Target, flagellar protein FliL from Sphingomonas endophytica (possibly a single domain of it): MLGAAGAFTAQIVQKYQSETAQAQTSFIPVGAITIPLVMPDGRLSTYINVTAELEVSDAEAAHVGAQLPLLLNAVNMQAFRAPLSRGPDGRLPRFREIHHLIETAAAATFGRAAVRRVVVTQIAPQ

Starting nanobody: QVQLQESGGGLVQAGGSLRLSCAASAANFRVYFMGWYRQAPGKERAAAAAAASNGSTWAADSVKGRFTISRDNAKNTVYLQMNSLKPEDTAVYYCAAYVWEGFGSYYWGQGTQVTVSS

Co-folded model of the target and the binder:
Amino acid sequence: MLGAAGAFTAQIVQKYQSETAQAQTSFIPVGAITIPLVMPDGRLSTYINVTAELEVSDAEAAHVGAQLPLLLNAVNMQAFRAPLSRGPDGRLPRFREIHHLIETAAAATFGRAAVRRVVVTQIAPQ
Amino acid sequence: QVQLQESGGGLVQAGGSLRLSCAASAANFRVYFMGWYRQAPGKERAAAAAAASNGSTWAADSVKGRFTISRDNAKNTVYLQMNSLKPEDTAVYYCAAYVWEGFGSYYWGQGTQVTVSS
């Protein structure tokens, strides 16, 4: 439910930018992505859904969009490399922790120059 | 649900040209990100060119200057003009579409074979 609200908002922003004459940046929704919460011992605790967007220049939008599947793979790899779960109780990570995970994956995928910033708008249990 | 149908593949000599087409069955085609991906024998599928809904385009370094993506929102169609073809361009070419609302909403065509002979 919350992912639909985030996706709706991102679509409106994208349309507005297209219609109001060539905004310098675009927001590319990464959407409601599913991220594994991995415990320090390597076991999967649970999954969470994250709504996030990437702010990119208009010129980079097609490049970043073309390579989004690599970002998802990088996010999954980073989640196992830097486990966020604190135990079987399954507390949700903080926005800062998810932001850092996605930012690290985006830098590895596109380089820091392609993505101006990562915006995490929601973290929810799956 | 989006269905995609590629056409225009075939056999061509090095230095030649082909134009691929991808017709989409989508109610709101103009909001879709459209891309051409290719998979050579023994390789992973890789992005070749893309057109975002905002009008920006991109092409991979290996095809930049030779391949041009374009879209016709009135015909629900995206094109890939491929010039100065090389044997390395031999691959199955796939059209892909998704909206910028969700990562798991990729739709793929069946692919069209492009073969470039020496």

The site on FliL combined a helical stretch (A61–H63 and G65–P69), strand residues F27–V30 and E53, and loop residues G31, A32 and D58–E60. Much of it offered small or nonpolar side chains and accessible backbone. Residues are numbered sequentially along each chain, with no antibody scheme, and every replacement is in the nanobody. All structures and binding outcomes here were computed, with no measured affinities behind them.

## Trial 1: W58Y, W100G, E101L

The starting nanobody was the first parent sequence. Its W58, in CDR2, lay against target A62, H63 and A66. In CDR3, W100 covered target I28 and P29, while E101 grazed target G31.

The three replacements were predicted to be severely damaging, and no reliable complex emerged. Shrinking one tryptophan and removing another probably cost packing on both helix and strand, though the effects could not be separated.

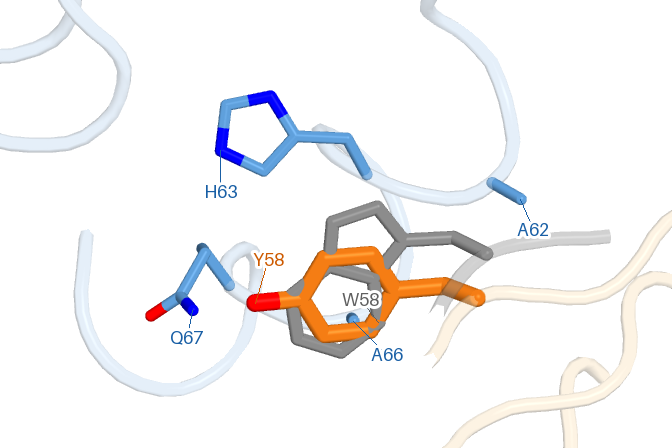
W58Y beside target A62, H63, A66 and Q67, with the old side chain gray, the new one orange and the target's residues blue. The close-ups each come from a single predicted structure, whose polar contacts are dashed; the text counts only contacts that most of the models share.

## Trial 2: R30S, F103T

R30, in CDR1, had no lasting contact with FliL. F103, in CDR3, rested on target P69 and L72.

The modelled interaction got stronger, and this variant became the parent sequence. S30 stayed off the interface, while T103 formed a backbone-to-backbone hydrogen bond with target A32. Nanobody Y98 gained packing and a backbone hydrogen bond at target P29, and framework Y37 packed against target A66, although nanobody N54 lost its bond to target S26. Giving up the phenyl ring may have let CDR3 settle along the target's strand and loop.

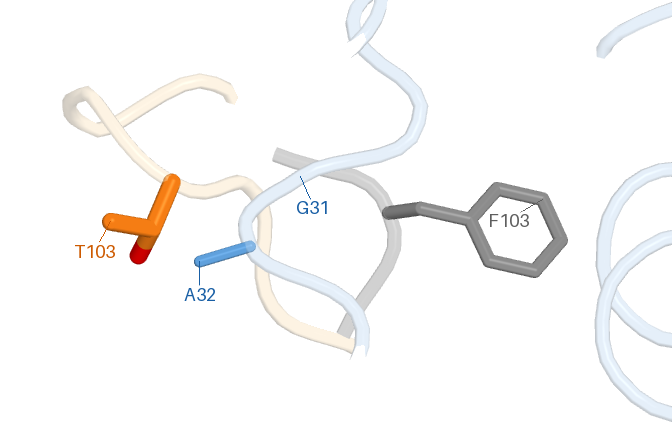
F103T near target G31 and A32, with the two nanobodies superposed.

## Trial 3: T57A, Y106L

T57, in CDR2, only brushed target A62, whereas Y106, in CDR3, packed against target L68 and P69.

This variant was predicted to bind far worse and had no dependable pose. The tyrosine's more substantial contact made it the likelier cause, as leucine lacks a flat ring to lay against proline.

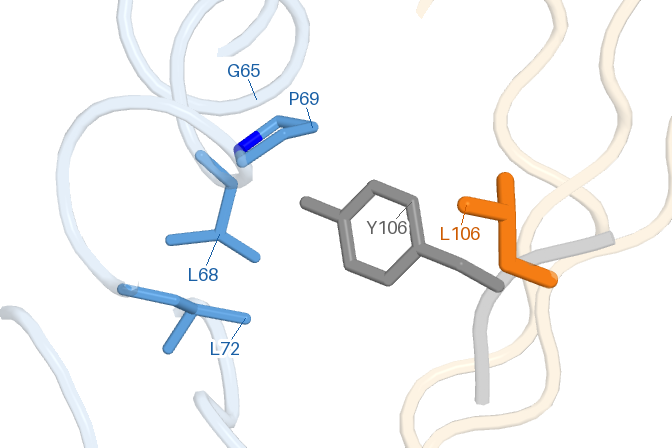
Y106L with target G65, L68, P69 and L72.

## Trial 4: S56A, W58Y, Y98L

S56, in CDR2, lightly touched target D58, A61 and A62, and W58 covered target A62, H63 and A66. Y98, in CDR3, packed on target P29 and L68 and hydrogen-bonded to the P29 backbone.

The set was predicted to impair binding greatly, and the nanobody docked differently. Y58 now met target M77, F80 and R81, A56 grazed target M77 and R81, and L98 lay on target L72 and N76. Altering two aromatic anchors together may have left too little to hold the original position.

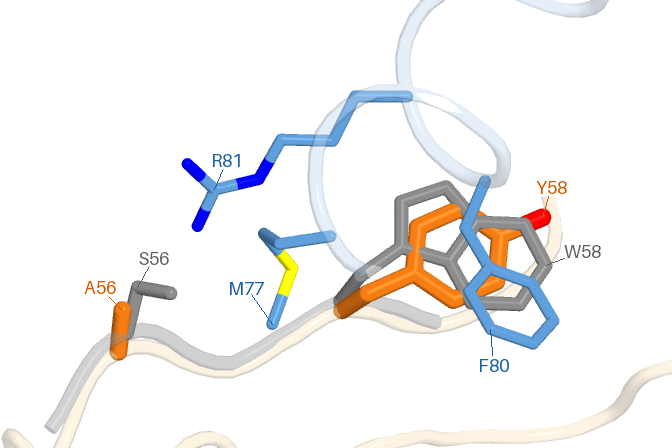
W58Y and S56A with target M77, F80 and R81, with the two nanobodies superposed.

## Trial 5: F33S, T103K

F33, in CDR1, sat on target A62, G65 and A66, and T103 shared a backbone hydrogen bond with target A32.

The modelled interaction got weaker. S33 made no persistent contact, and K103 just reached target A32. Nanobody Y98 lost its hold on target P29 and picked up target G65. Serine was probably too short to cover this flat helical face, though lysine may also have disturbed CDR3.

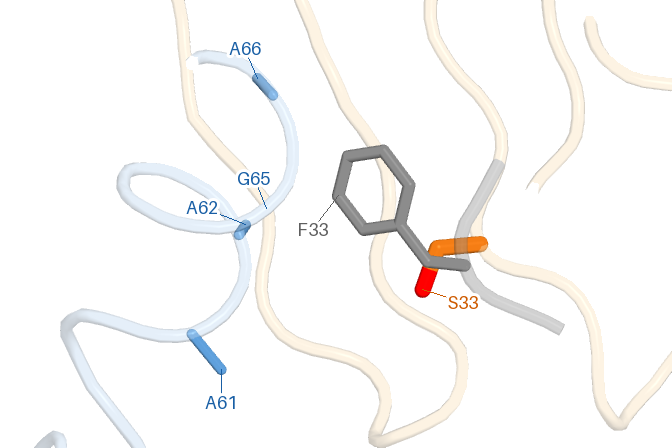
F33S facing target A61, A62, G65 and A66.

## Trial 6: F33Y, Y98F, Y106N

F33 covered target A62, G65 and A66. Y98 lay against target P29 and L68, bonding to the P29 backbone, and Y106 rested on target L68 and P69.

Predicted binding was far worse, with no trustworthy pose. Position 98 had lost its hydroxyl, position 106 had lost its ring, and position 33 had gained a polar group facing a nonpolar patch. Any of these could have contributed.

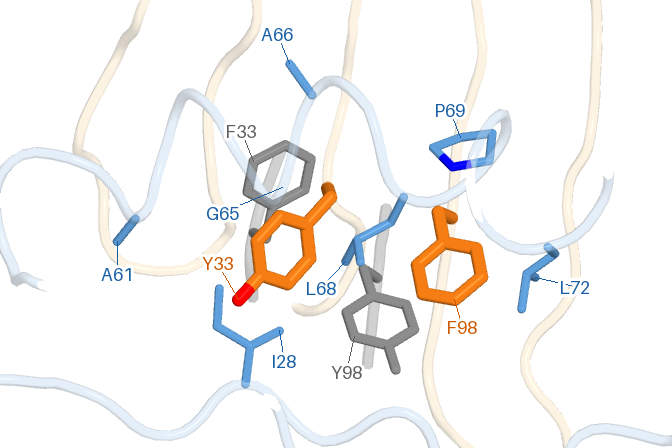
Y98F and F33Y among target I28, A61, G65, A66, L68, P69 and L72.

## Trial 7: Y106E

This single replacement put glutamate where tyrosine had packed against target L68 and P69.

It was predicted to be highly damaging, and the complex could not be placed with confidence. The loss belonged to position 106 alone. Leucine and proline side chains offer a carboxylate no partner, so glutamate probably both sacrificed packing and brought a charge to a greasy surface.

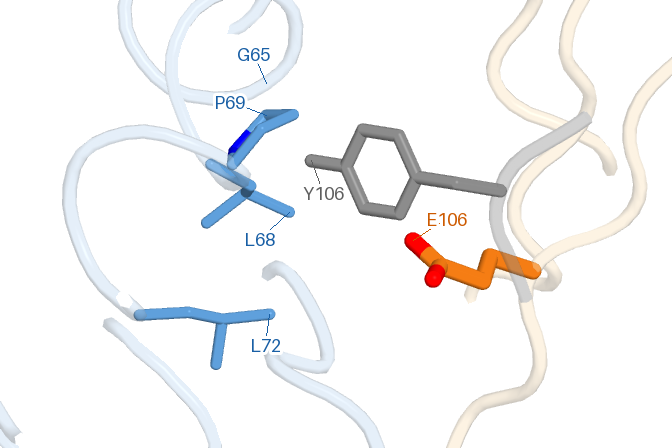
Y106E next to target G65, L68, P69 and L72.

## Trial 8: S56F, W100R

S56 made light contact with target D58, A61 and A62, and W100 lay over target I28 and P29.

The modelled interaction got much weaker. F56 packed on target D58 and A59, while R100 kept target P29 but not I28. A bulky ring may have fitted poorly where the target's loop entered the helix, but the contacts did not account for so large a loss.

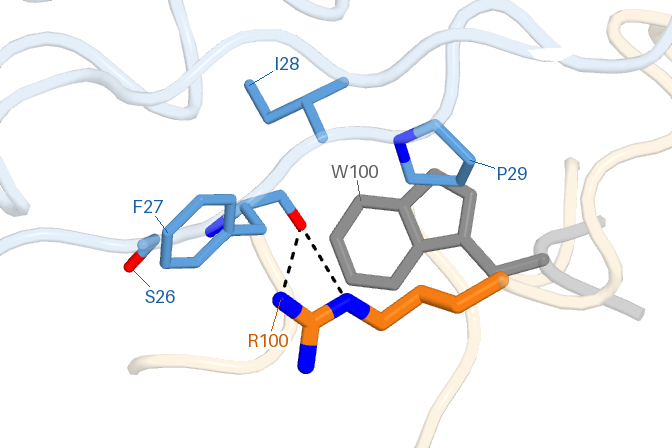
W100R alongside target S26, F27, I28 and P29.

## Trial 9: S56V, Y106F

S56 skimmed target D58, A61 and A62, and the ring of Y106 sat on target L68 and P69.

The pair was predicted to impair binding. F106 preserved the ring's packing, V56 grazed target D58, A59 and A62, and nanobody A52 lost contact with target A61. Branched valine may have nudged CDR2 away, and the loss of either hydroxyl could also have mattered.

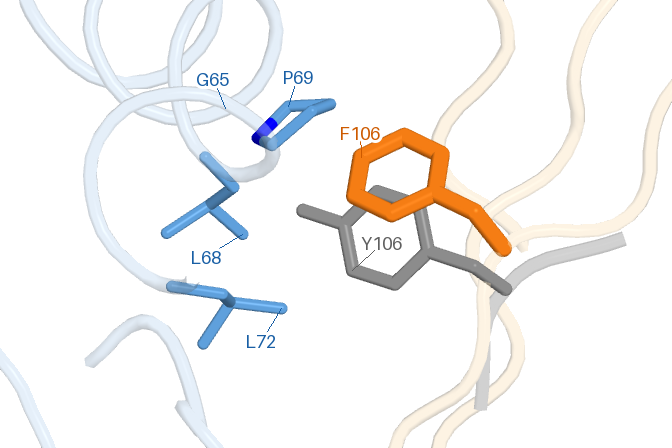
Y106F with target G65, L68, P69 and L72.

## Trial 10: S56P, T103K

S56 lay at the fringe of target D58, A61 and A62, while T103 was bonded to the backbone of target A32.

This variant was predicted to bind worse. P56 only brushed target D58 and A62, K103 had no stable contact, and nanobody A52 again lost target A61. Proline may have constrained CDR2 awkwardly. Lysine had now twice failed to keep the bond at position 103, though never as the sole replacement.

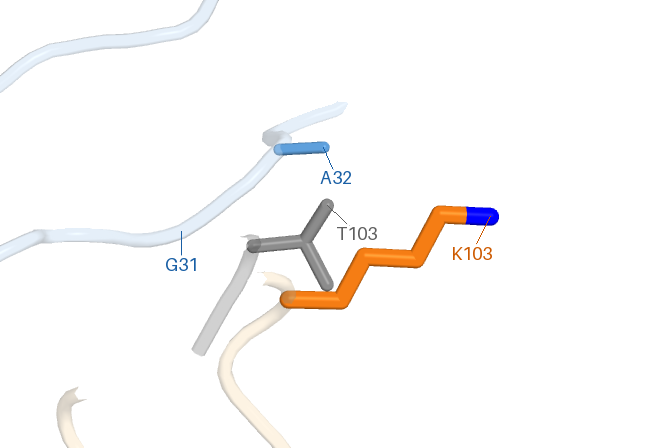
T103K near target G31 and A32.

## Trial 11: A52G, N54L, Y106F

In CDR2, A52 packed on target A61 and A62, and N54 lightly touched target S26, D58 and A61. Y106 covered target L68 and P69.

Together these were predicted to be very damaging, leaving no credible pose. Since F106 had allowed docking in trial 9, suspicion fell on CDR2, where glycine removed a close-fitting methyl group and leucine replaced a polar amide near an acidic target residue.

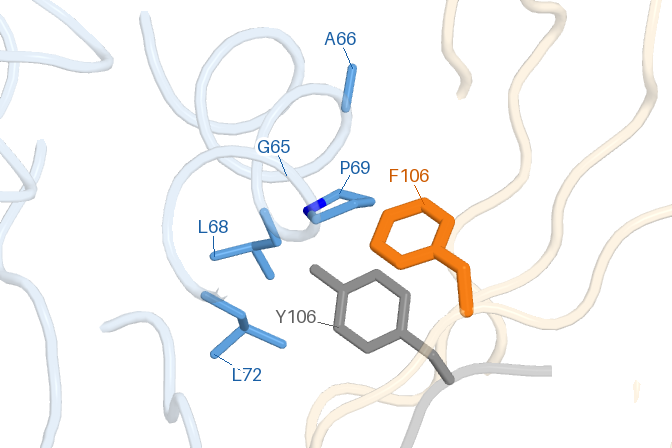
Y106F beside target G65, A66, L68, P69 and L72.

## Trial 12: Y32L

Y32, in CDR1, had made no consistent contact with the target.

The replacement was predicted to be advantageous and was carried into the parent sequence. L32 packed against target P29, suggesting that a compact nonpolar side chain fitted where tyrosine had not. Nanobody F33 gained target I28 and lost A66, and nanobody Y98 stopped packing on target P29. Nanobody S56 reached target A59, and nanobody T103 hydrogen-bonded to the backbone of target G31, so the benefit may have come partly from a wider adjustment.

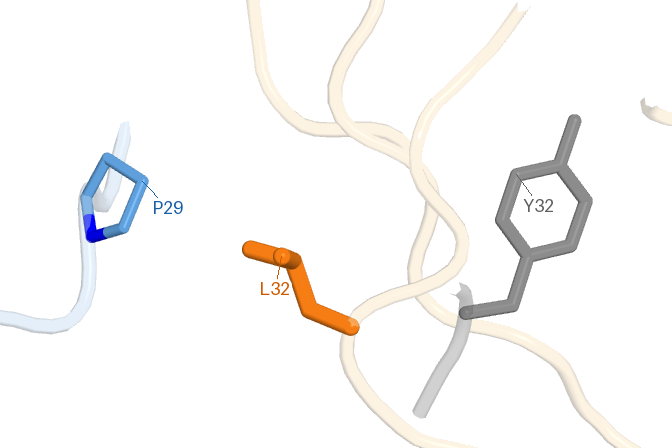
Y32L and target P29.

## Trial 13: S30R, F33M, S56N

S30 had no lasting target contact, and F33 lay against target I28, A61, A62 and G65. S56 now packed on target A59 and hydrogen-bonded to the backbone of target D58 and A62.

The combination was predicted to improve binding and became the parent sequence. The restored R30 stayed off the interface, and M33 covered target G65 and A66. N56 kept the packing on target A59 and bonded to the backbone of A59, A61 and A62. Nanobody Y98 gained packing on target I28 and P29, while nanobody A50 shifted from target A66 to A62.

An amide can both donate and accept hydrogen bonds, which plausibly suited the start of the helix, and flexible methionine may have left more room for Y98. Neither was tested alone.

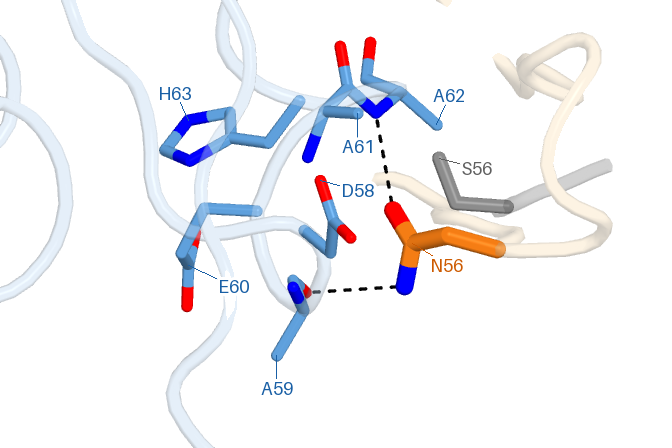
S56N against target D58, A59, E60, A61, A62 and H63.

## Trial 14: Y98T, T103L, Y106L

Y98 spanned target I28, P29 and L68 and bonded to the P29 backbone. T103 packed on target G31 and bonded to its backbone. Y106 covered target L68 and P69, with hydrogen bonds to the backbone of G65 and L68.

The variant was predicted to bind far worse, with no reliable docking. CDR3 had probably lost too much aromatic surface and hydrogen bonding at once.

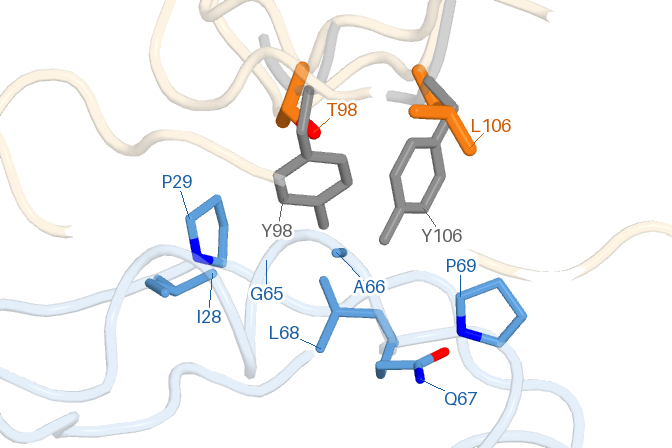
Y106L and Y98T with target I28, P29 and G65–P69, the variant laid onto the parent sequence's pose.

## Trial 15: Y98S, Y106R

Y98 bridged target I28 and P29 to L68, while Y106 packed on target L68 and P69. Both also hydrogen-bonded to target backbone.

These replacements were predicted to impair binding severely, and the pose became uncertain. Serine kept a hydroxyl without the reach of tyrosine, and arginine brought charge to a nonpolar patch, so neither was likely to reproduce the original fit.

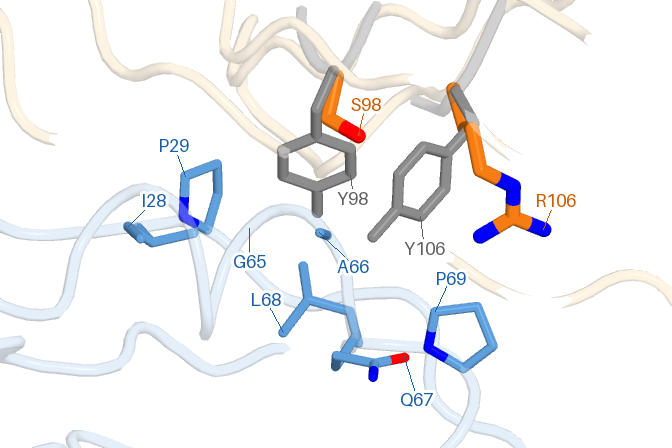
Y106R and Y98S with target I28, P29 and G65–P69, the variant laid onto the parent sequence's pose.

## Trial 16: L32F, Y98Q, G104D

Three nanobody residues converged on target P29. L32 packed against it, Y98 bonded to its backbone while covering it and target I28 and L68, and G104 grazed it and target G31.

The modelled interaction got far weaker, with no convincing pose. Glutamine lacked the ring, and phenylalanine and aspartate may have crowded the region, but their shares of the loss were unknown.

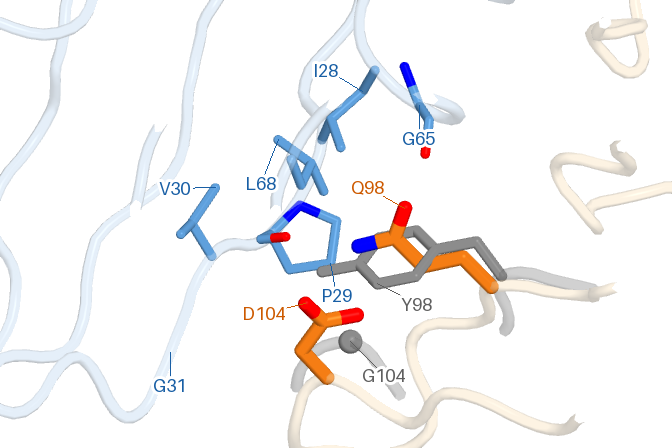
Y98Q and G104D with target I28–G31, G65 and L68, the variant laid onto the parent sequence's pose.

## Trial 17: W100R

W100 now rested on target F27, P29 and E53.

The replacement was predicted to be tolerated, with binding about unchanged, and the parent sequence was kept. R100 packed on target P29, hydrogen-bonded to the F27 backbone and formed a salt bridge with E53. Nanobody Y98 added a bond to the backbone of target G31. Polar contacts apparently offset the lost ring. This pointed to S56F as the likelier problem in trial 8, although the parent sequences differed.

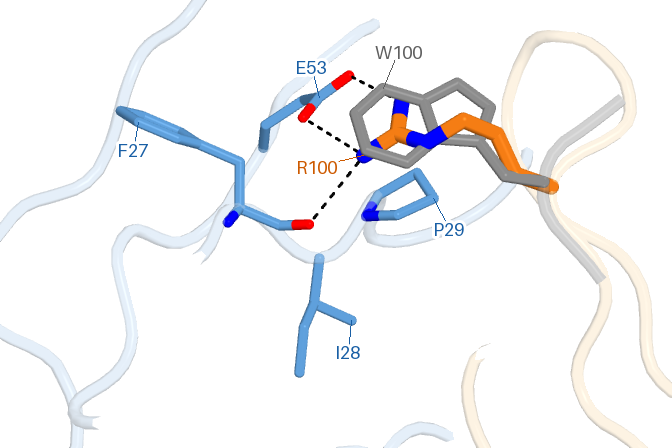
W100R with target F27, I28, P29 and E53.

## The final design and what FliL favors

The best design came from trial 13. It carried Y32L, F33M, S56N and F103T and was predicted to bind far better than the start, with a confidently modelled interface.

Final nanobody: QVQLQESGGGLVQAGGSLRLSCAASAANFRVLMMGWYRQAPGKERAAAAAAASNGNTWAADSVKGRFTISRDNAKNTVYLQMNSLKPEDTAVYYCAAYVWEGTGSYYWGQGTQVTVSS

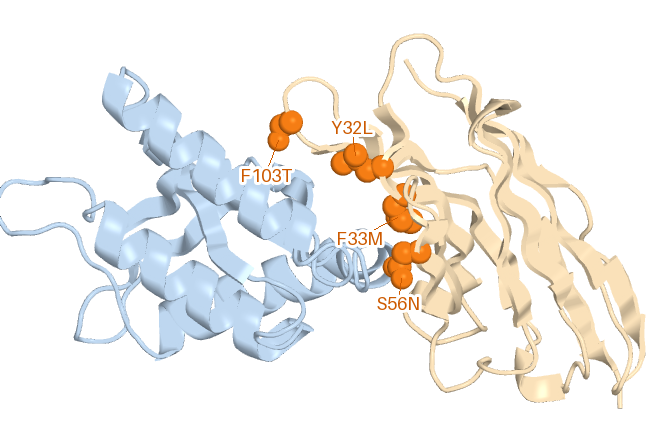
The whole final complex, with the target pale blue, the nanobody pale orange and side chains that differ from the start as orange spheres.

The predictions favor tyrosines at nanobody positions 98 and 106, combining ring packing around target P29, L68 and P69 with hydrogen bonds to target backbone. Every variant altering either was predicted to bind worse, although only Y106E was isolated. Around the target's strand and loop, they favor leucine at 32, threonine at 103, and tryptophan or arginine at 100.

Along the helix, the favored design has nonpolar cover from M33 and W58, close packing from A50 and A52, and backbone hydrogen bonds from Y37, N54 and N56. The clearest thing to avoid is glutamate at 106. Combined replacements also argue, less firmly, against non-aromatic residues at 98 or 106, serine at 33, nonpolar residues at 56, tyrosine at 58 and lysine at 103.